# A minibinder at a tyrosine-bearing loop of a protein tyrosine phosphatase

A tyrosine marks this site on the target, a protein tyrosine phosphatase. It sits beside a second tyrosine in a loop rich in proline and glycine, which leads into a helix bearing leucines. The binder is a 66-residue minibinder.

Target sequence: MKRVLFVCLGNICRSPTAHSVFRQLAAEQGLSLEIESAGTSASHKGEPPDPRSVRTGNAAGYQFDGIRSRPVQPNDFVYYDLILAMDKQNLADLTERCPVELQHKLRLLMSYHPDFKKHQEVPDPYYGGSKGFELVLKLIEQSCQHLLRQLAQQQDALLDSREESV

Starting binder: MMSDEEFLWRYSHYPELVRRPRPAPPPDMDGPEADAAFARARRRIEREIRRLDARDRRRGRPFRFR

Predicted structure:
């Protein structure tokens, strides 16, 4: 079972949206994944997601129940198999904290997006207005759809290999 | 003046802007007071984006939105 952690700065706008989107997509496809989100900062620890992110996500059919901001902890680098940063600053902050031997787990979420060469980051929508939150949701959805497809293919290949060995 | 999408990409481009501490959001996110507060903050940031764009253009590194 893959364990996936989504990370942004405050864990109130971008990573809760990714958390909400990905857990729903995984459930819809019957994939057993452990999905969480965290922030590189503790400044919003304990807070619910930003109401603007929630409103945008709810309108598209996503639910944010149970998601609360928390900072990244040292054990997260051991526990999670894949840690997905929203932007390059998030990735740099994670890299500073992550043991060198575990840094292979760290990636930009947008690296799964077909437009990655043009846009490497999920932008921070905090000052961006309602269309900014909609853009962020769309980028996250598209990235998560491709990520989920890759994880599903990996799981199918693993199951086929185990059946051959039995 | 700037569209929301153009604003987000330009804002995200500059570490000088992204690394700043954000003020706490207004307690009531669904009111004209909150709308006014975000609009004021965005106008200030748009002025700073124009300064940073001009700086980088003088250095031969213009921002390219598309």
């Amino acid at each position: 079972m893959k364990r996936v952690l989504f990370v942004c700065l405050g864990n109130i706008c971008r990573s809760p949206t990714a958390h909400s989107v990905f857990r729903q997509l995984a459930a819809e496809q019957g994939l057993s994944l452990e999905i969480e989100s965290a922030g590189t900062s503790a400044s919003h620890k304990g807070e619910p997601p930003d109401p603007r992110s929630v409103r945008t996500g709810n309108a598209a059919g996503y639910q944010f129940d149970g998601i609360r901001s928390r900072p990244v902890q040292p054990n997260d680098f051991v526990y999670y198999d894949l840690i997905l940063a929203m932007d390059k600053q998030n990735l740099a902050d994670l890299t500073e904290r992550c043991p060198v031997e575990l840094q292979h787990k760290l990636r930009l979420l947008m690296s799964y997006h077909p437009d990655f060469k043009k846009h490497q980051e999920v932008p921070d929508p905090y000052y961006g207005g309602s269309k900014g939150f909609e853009l962020v949701l769309k980028l996250i959805e598209q990235s998560c759809q491709h990520l989920l497809r890759q994880l599903a293919q990996q799981q199918d290949a693993l199951l086929d290999s185990r059946e051959e060995s039995v | 003046m700037m569209s929301d999408e153009e604003f987000l990409w330009r804002y995200s481009h500059y570490p000088e802007l992204v690394r700043r501490p954000r003020p706490a959001p207004p307690p009531d996110m669904d009111g004209p007071e909150a709308d006014a507060a975000f609009a004021r903050a965005r106008r200030r940031i748009e002025r700073e984006i124009r300064r940073l764009d001009a700086r980088d253009r003088r250095r031969g590194r213009p921002f390219r939105f598309r």

All structures and binding effects described here are computed predictions, not measurements.

The target's Tyr127 is flanked by the binder's first and third helices. The first also runs past the target's Pro123 and Leu135, while a binder loop reaches Asp124 and Tyr126 of the target. Each trial mutates the incumbent, the best design so far, and is compared with it. Mutations are always in the binder.

## Trial 1: Trp9Arg + Phe38Arg

Trp9, in the first helix, lies against the target's His119, Pro123, Leu135 and Leu139. Phe38, in the third, meets the target's Arg52, Tyr126 and Tyr127. With arginine at both positions, the design is predicted to bind far worse. No reliable pose emerges. Putting charges on largely nonpolar surfaces is a plausible cause, though the trial cannot divide the blame.

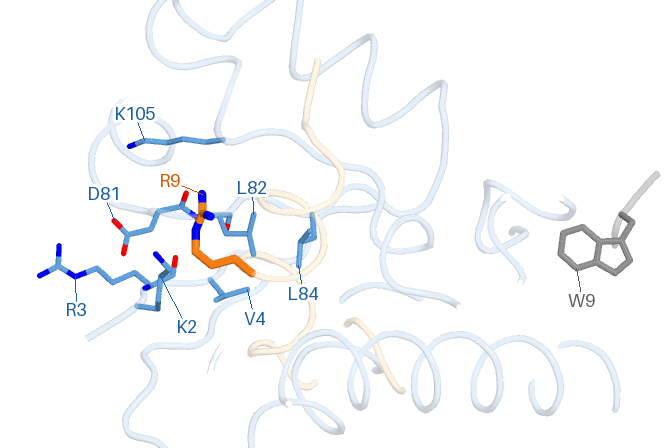
Trp9Arg, with the variant laid onto the earlier pose, near target Lys2, Arg3 and Leu82; close-ups show the old side chain gray, the new one orange and target residues blue. In every panel, a dashed line is a polar contact in that particular model; a bond that most other predictions lack is treated as absent in the text.

## Trial 2: Ala41Phe

Ala41, in the third helix, rests its methyl group on the target's Tyr127. Phenylalanine here is predicted to weaken binding. The model cannot place the variant with confidence, but the likely problem is too little room for a second ring.

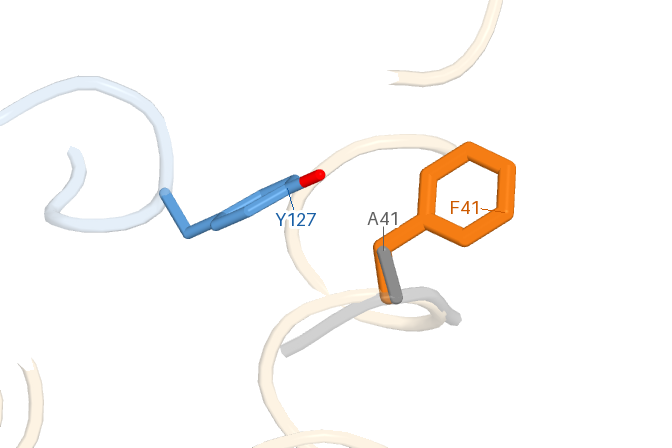
Ala41Phe beside target Tyr127.

## Trial 3: Glu5Tyr + Ile45Phe

Glu5, in the first helix, touches the target's Leu135, and Ile45, in the third, touches its Tyr127. Together the mutations are predicted to weaken binding. The pose is uncertain, so one can only suppose that either aromatic ring crowds an existing contact.

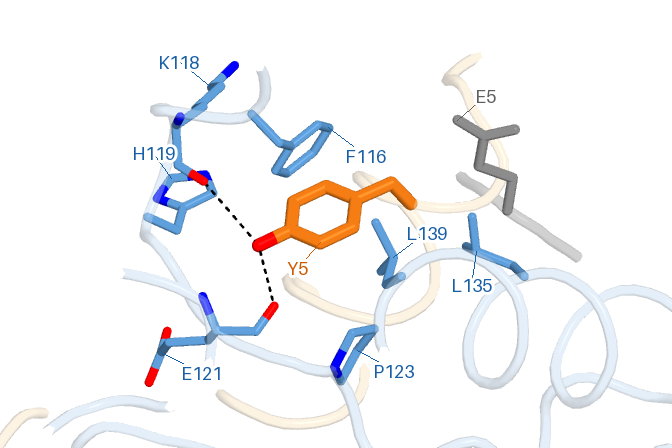
Glu5Tyr with target His119, Pro123, Leu135 and Leu139.

## Trial 4: Asp4Arg + Phe7Ser

Both positions are in the first helix. Asp4 sits against the target's Gly128, Gly129 and Lys131 and hydrogen-bonds to the Lys131 backbone, while Phe7 covers the target's Tyr127 and Gly128. This variant is predicted to bind much worse, and it has no dependable pose. Arginine's side chain cannot accept a backbone hydrogen bond as aspartate's can, and serine offers little nonpolar surface. Either could matter.

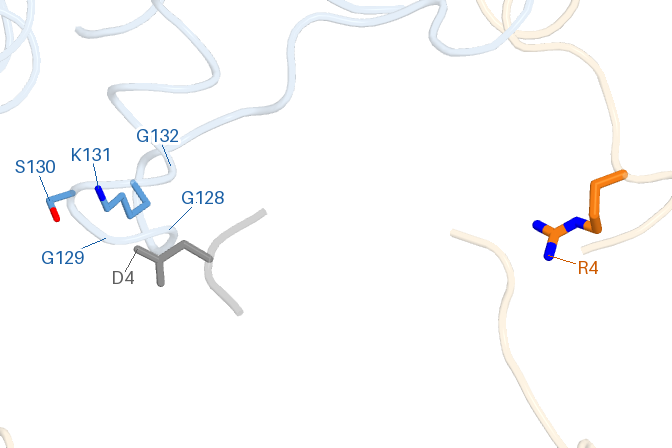
Asp4Arg, with the variant laid onto the earlier pose, near target residues Gly128 to Gly132.

## Trial 5: Trp9Arg

This time only Trp9 changes, the residue spanning the target's His119, Pro123, Leu135 and Leu139. The mutation is predicted to weaken binding greatly, again leaving no trustworthy pose. It is therefore damaging without Phe38Arg, probably because a flexible, charged chain is a poor substitute for a broad ring on this hydrophobic patch.

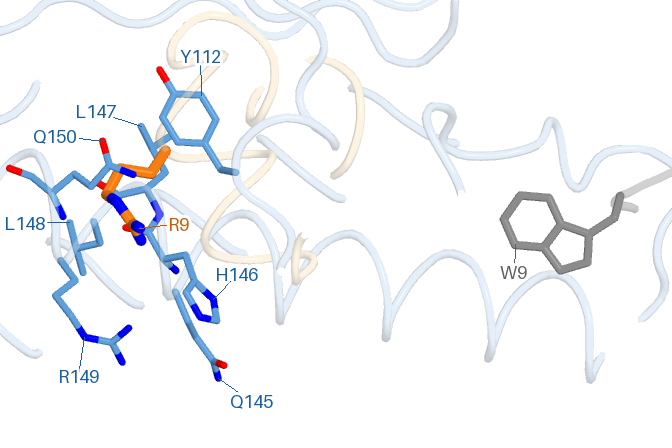
Trp9Arg, with the variant laid onto the earlier pose, near target Tyr112 and Gln145 to Gln150.

## Trial 6: Phe7Ile + Met29Tyr

Phe7 contacts the target's Tyr127 and Gly128, and Met29, in the binder's loop, leans on the target's Pro51. The resulting design is predicted to bind worse. Its placement is unreliable, so there are no contacts to explain the loss or assign it to one mutation.

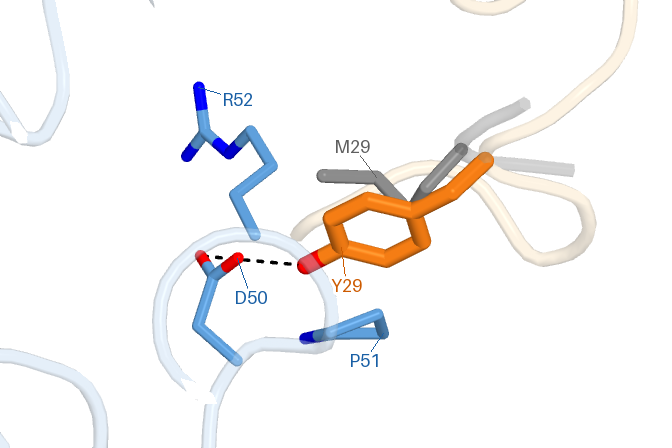
Met29Tyr near target Asp50, Pro51 and Arg52.

## Trial 7: Asp4Gln + Tyr11Glu

Asp4 hydrogen-bonds to the backbone of the target's Lys131, and Tyr11, two turns along the first helix, lies against the target's Tyr127. The pair is predicted to weaken binding severely, and the model settles on no clear pose. Glutamine can still accept a hydrogen bond, so replacing an aromatic ring with a carboxylate is the more suspect change, although it is not isolated.

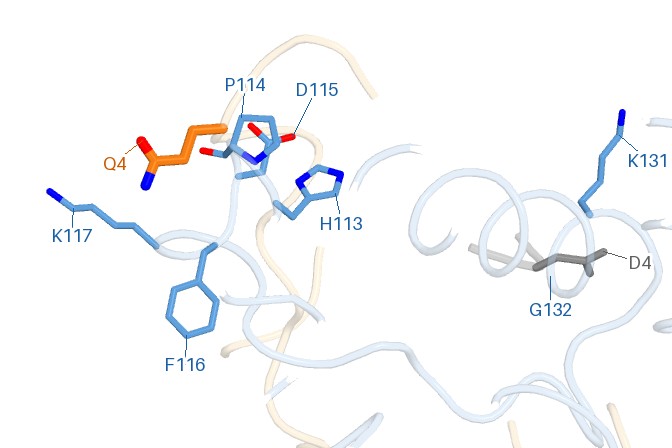
Asp4Gln, with the variant laid onto the earlier pose, near target His113 to Lys117, Lys131 and Gly132.

## Trial 8: Asp4Val + Phe7Met

Asp4 and Phe7 together cover the target's Tyr127, Gly128, Gly129 and Lys131. With valine and methionine in their places, the binder is predicted to bind worse. The pose is in doubt. Valine has no side-chain acceptor for the target's backbone, which may contribute, and methionine's share is unknown.

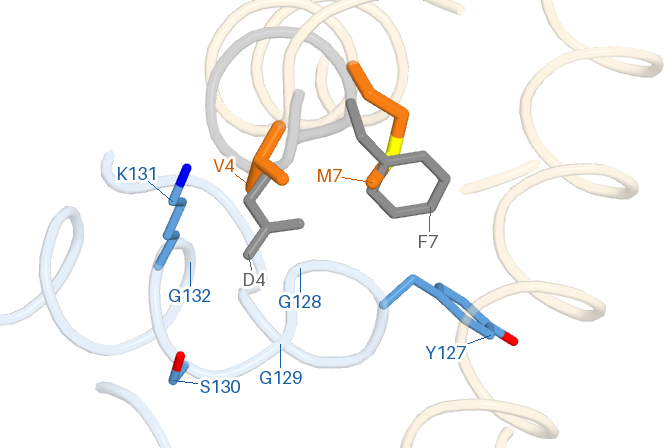
Asp4Val + Phe7Met with target residues Tyr127 to Gly132.

## Trial 9: Asp4Trp + Leu8Phe

Asp4 meets the start of the target's helix, and Leu8, one turn along, nestles among the target's Pro123, Pro125, Gly128 and Gly132. Enlarging both is predicted to weaken binding. No convincing pose is found. The rings may be too bulky this close to the target's backbone, and tryptophan also gives up aspartate's hydrogen-bond acceptors.

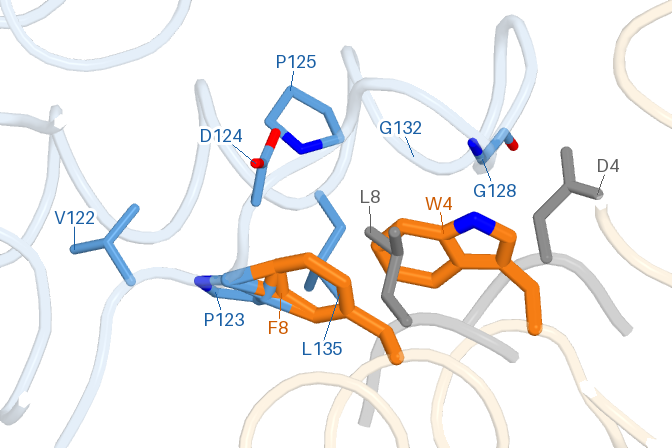
Asp4Trp + Leu8Phe with target Pro123, Pro125, Gly128, Gly132 and Leu135.

## Trial 10: Leu8Ile

Leu8, between the target's Pro123, Pro125, Gly128 and Gly132, is exchanged for its isomer. The design is predicted to bind better and becomes the incumbent. Ile8 keeps those contacts and also reaches the target's Leu135. Since size and hydrophobicity hardly change, the gain probably comes from shape, with the branch nearer the backbone fitting this hollow more closely.

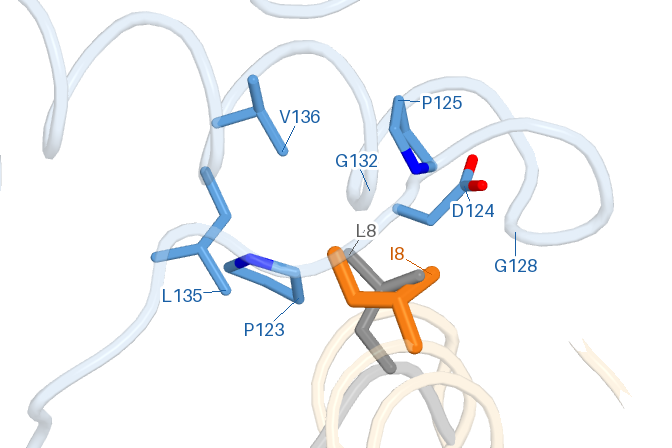
Leu8Ile among target Pro123, Pro125, Gly128, Gly132 and Leu135.

## Trial 11: Arg22Lys

Arg22, in the binder's loop, forms a salt bridge with the target's Asp124 and lies along its Tyr126. With lysine, predicted binding is about the same, and the incumbent stands. Lys22 preserves both interactions and adds a touch on the target's Tyr127. Either long, positive side chain seems to serve.

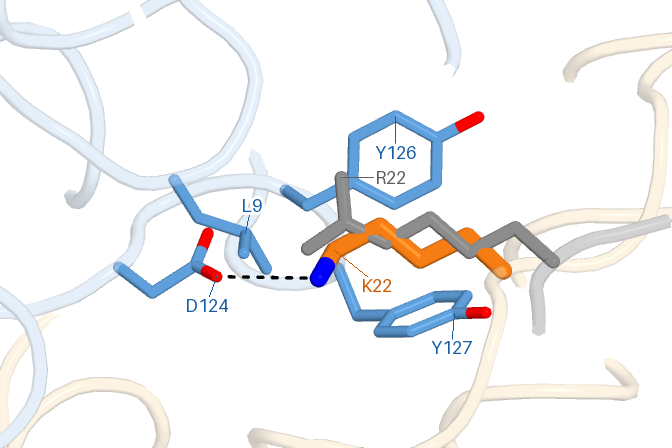
Arg22Lys with target Asp124, Tyr126 and Tyr127.

## Trial 12: Ala37Trp + Phe38Trp

In the third helix, Ala37 has no persistent target contact, while Phe38 meets the target's Arg52, Tyr126 and Tyr127. The two tryptophans are predicted to strengthen binding, and both are carried forward.

Trp38 keeps the same partners, and Trp37 makes no lasting contact. In the binder's loop, Arg22 and Pro23 gain backbone hydrogen bonds to the target's Tyr126, while Met29 leaves the target's Pro51 and Asp30 loses its salt bridge to the target's Arg55. A larger ring against arginine and tyrosine could help, as could the altered loop contacts, but neither mutation can be credited alone.

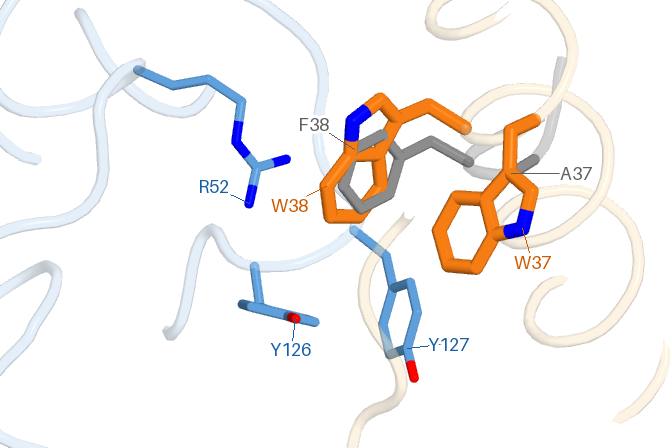
Ala37Trp + Phe38Trp with target Arg52, Tyr126 and Tyr127.

## Trial 13: Arg22His

Arg22 now pairs with the target's Asp124 and both touches and makes a backbone hydrogen bond to its Tyr126. Histidine is predicted to leave binding essentially unchanged and is not adopted. The salt bridge disappears, but both Tyr126 interactions remain. Elsewhere, Val18 picks up the target's Asp124, Ile8 regains Leu135, and Asp4 drops a hydrogen bond to the target's Ser130 backbone. The salt bridge appears dispensable, or its loss is offset.

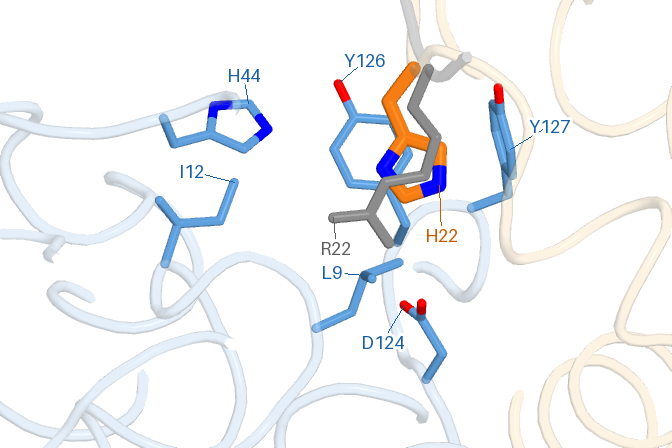
Arg22His with target Asp124, Tyr126 and Tyr127.

## Trial 14: Asp4Gln

In the incumbent, Asp4 touches the target's Gly129 and Lys131 and hydrogen-bonds to the backbone of Ser130 and Lys131. Glutamine makes no real difference to predicted binding, so aspartate stays. Gln4 reproduces these interactions, and the binder's Arg42 gains a hydrogen bond to the target's Tyr127 backbone. Accepting hydrogen bonds seems to matter more here than carrying a charge. This also points to Tyr11Glu as the problem in trial 7, although the background differs.

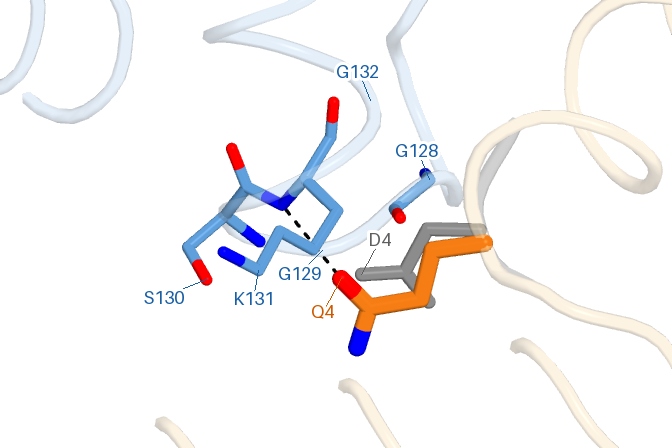
Asp4Gln with target residues Gly128 to Gly132.

## Trial 15: Tyr11Met

Tyr11 lies against the target's Asp124 and Tyr127. With methionine there, the design is predicted to bind far worse. Met11 holds only Tyr127. Ile8 trades the target's Pro125 for Leu135, Ser12 loses a hydrogen bond to the target's Asp124 backbone, and Arg19 loses a salt bridge to the target's Asp93. The tyrosine ring probably helps seat the whole helix on the loop, which would also fit the glutamate result.

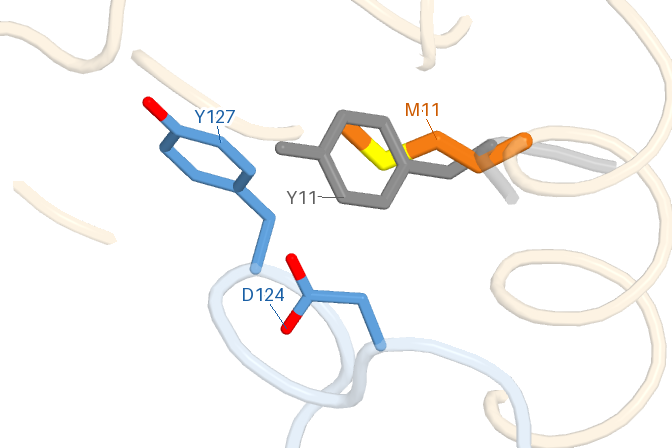
Tyr11Met with target Asp124 and Tyr127.

## Trial 16: Phe7Val + Arg22Lys

Phe7 covers the target's Tyr127 and Gly128, and Arg22 engages its Asp124 and Tyr126. This combination is predicted to strengthen binding and becomes the incumbent.

Val7 touches only Tyr127. Lys22 keeps the salt bridge and lies against Tyr126, but without the backbone hydrogen bond. Ile8 gains the target's Asp124, Arg42 hydrogen-bonds to the Tyr127 backbone, and Trp38 loses touch with Tyr127. Arg22Lys was neutral in an earlier design, which hints at a role for valine without isolating it. A compact side chain may let the helices settle differently, but the contacts give no clear explanation.

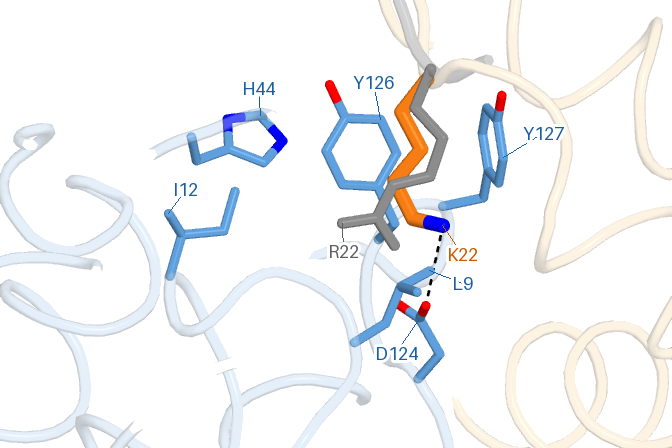
Arg22Lys with target Asp124, Tyr126 and Tyr127.

## Trial 17: Trp9Phe + Trp38Arg

Trp9 spans the target's His119, Pro123, Leu135 and Leu139, and Trp38 rests on its Arg52 and Tyr126. Replacing both is predicted to weaken binding sharply. Phe9 no longer reaches Leu139, and Arg38 gives up the ring's contacts and brings a positive charge close to Arg52. Asp4 also loses its hydrogen bond to the target's Ser130. Reduced hydrophobic coverage and charge repulsion are both plausible causes.

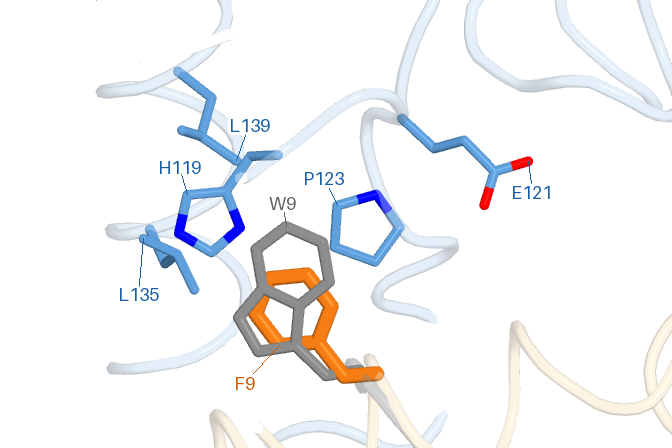
Trp9Phe with target His119, Pro123, Leu135 and Leu139.

## Trial 18: Glu5Lys + Ala41Ile

Glu5 touches the target's Leu135, and Ala41 its Tyr127. The variant is predicted to bind far worse and is set aside. Both new residues keep the same partners, so the contacts do not explain the drop. Isoleucine may crowd Tyr127, as suspected for phenylalanine, or lysine may be disfavored near the target's Lys131.

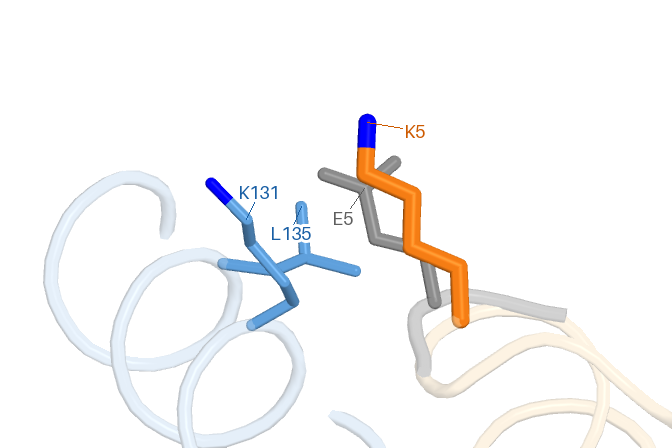
Glu5Lys with target Lys131 and Leu135.

## The final design

The best design is that of trial 16, carrying Phe7Val + Leu8Ile + Arg22Lys + Ala37Trp + Phe38Trp. It is predicted to bind far better than the starting binder, and its interface is modelled with confidence.

Final binder: MMSDEEVIWRYSHYPELVRRPKPAPPPDMDGPEADAWWARARRRIEREIRRLDARDRRRGRPFRFR

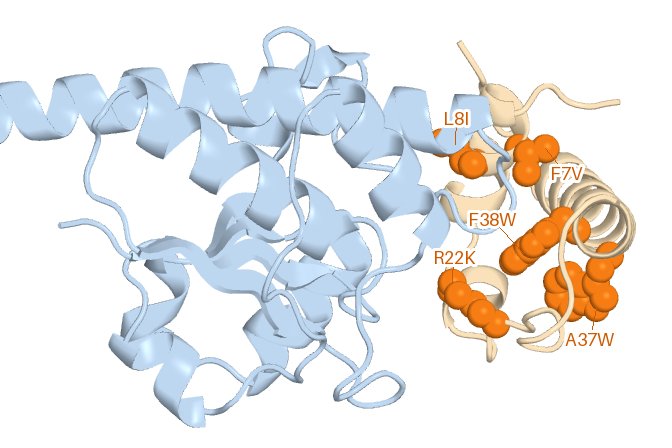
The final complex, with the target pale blue, the binder pale orange and side chains that differ from the start as orange spheres.

## What this target wants

The predictions favor a first helix that fits the target's loop and adjoining helix closely. The clearest preferences, each from a single mutation, are tryptophan at binder position 9 over the His119, Pro123, Leu135 and Leu139 patch, tyrosine at 11 against Asp124 and Tyr127, and isoleucine at 8 beside the prolines. Position 4 suits a hydrogen-bond acceptor, aspartate or glutamine, facing the backbone of Ser130 and Lys131.

Around the target's Tyr127, the favored design has valine at 7, alanine at 41 and isoleucine at 45. Position 38 suits an aromatic ring against the target's Arg52 and Tyr126. The support for Val7, Trp37 and Trp38 comes only from paired mutations. Position 22 is tolerant, accepting arginine, lysine or histidine, each of which stays against Tyr126.

The predictions argue against arginine at 9, loss of the ring at 11 and added bulk at 41. Paired mutations suggest, less firmly, avoiding positive charge at 4, 5 and 38 and aromatic rings at 4, 5, 8 and 45.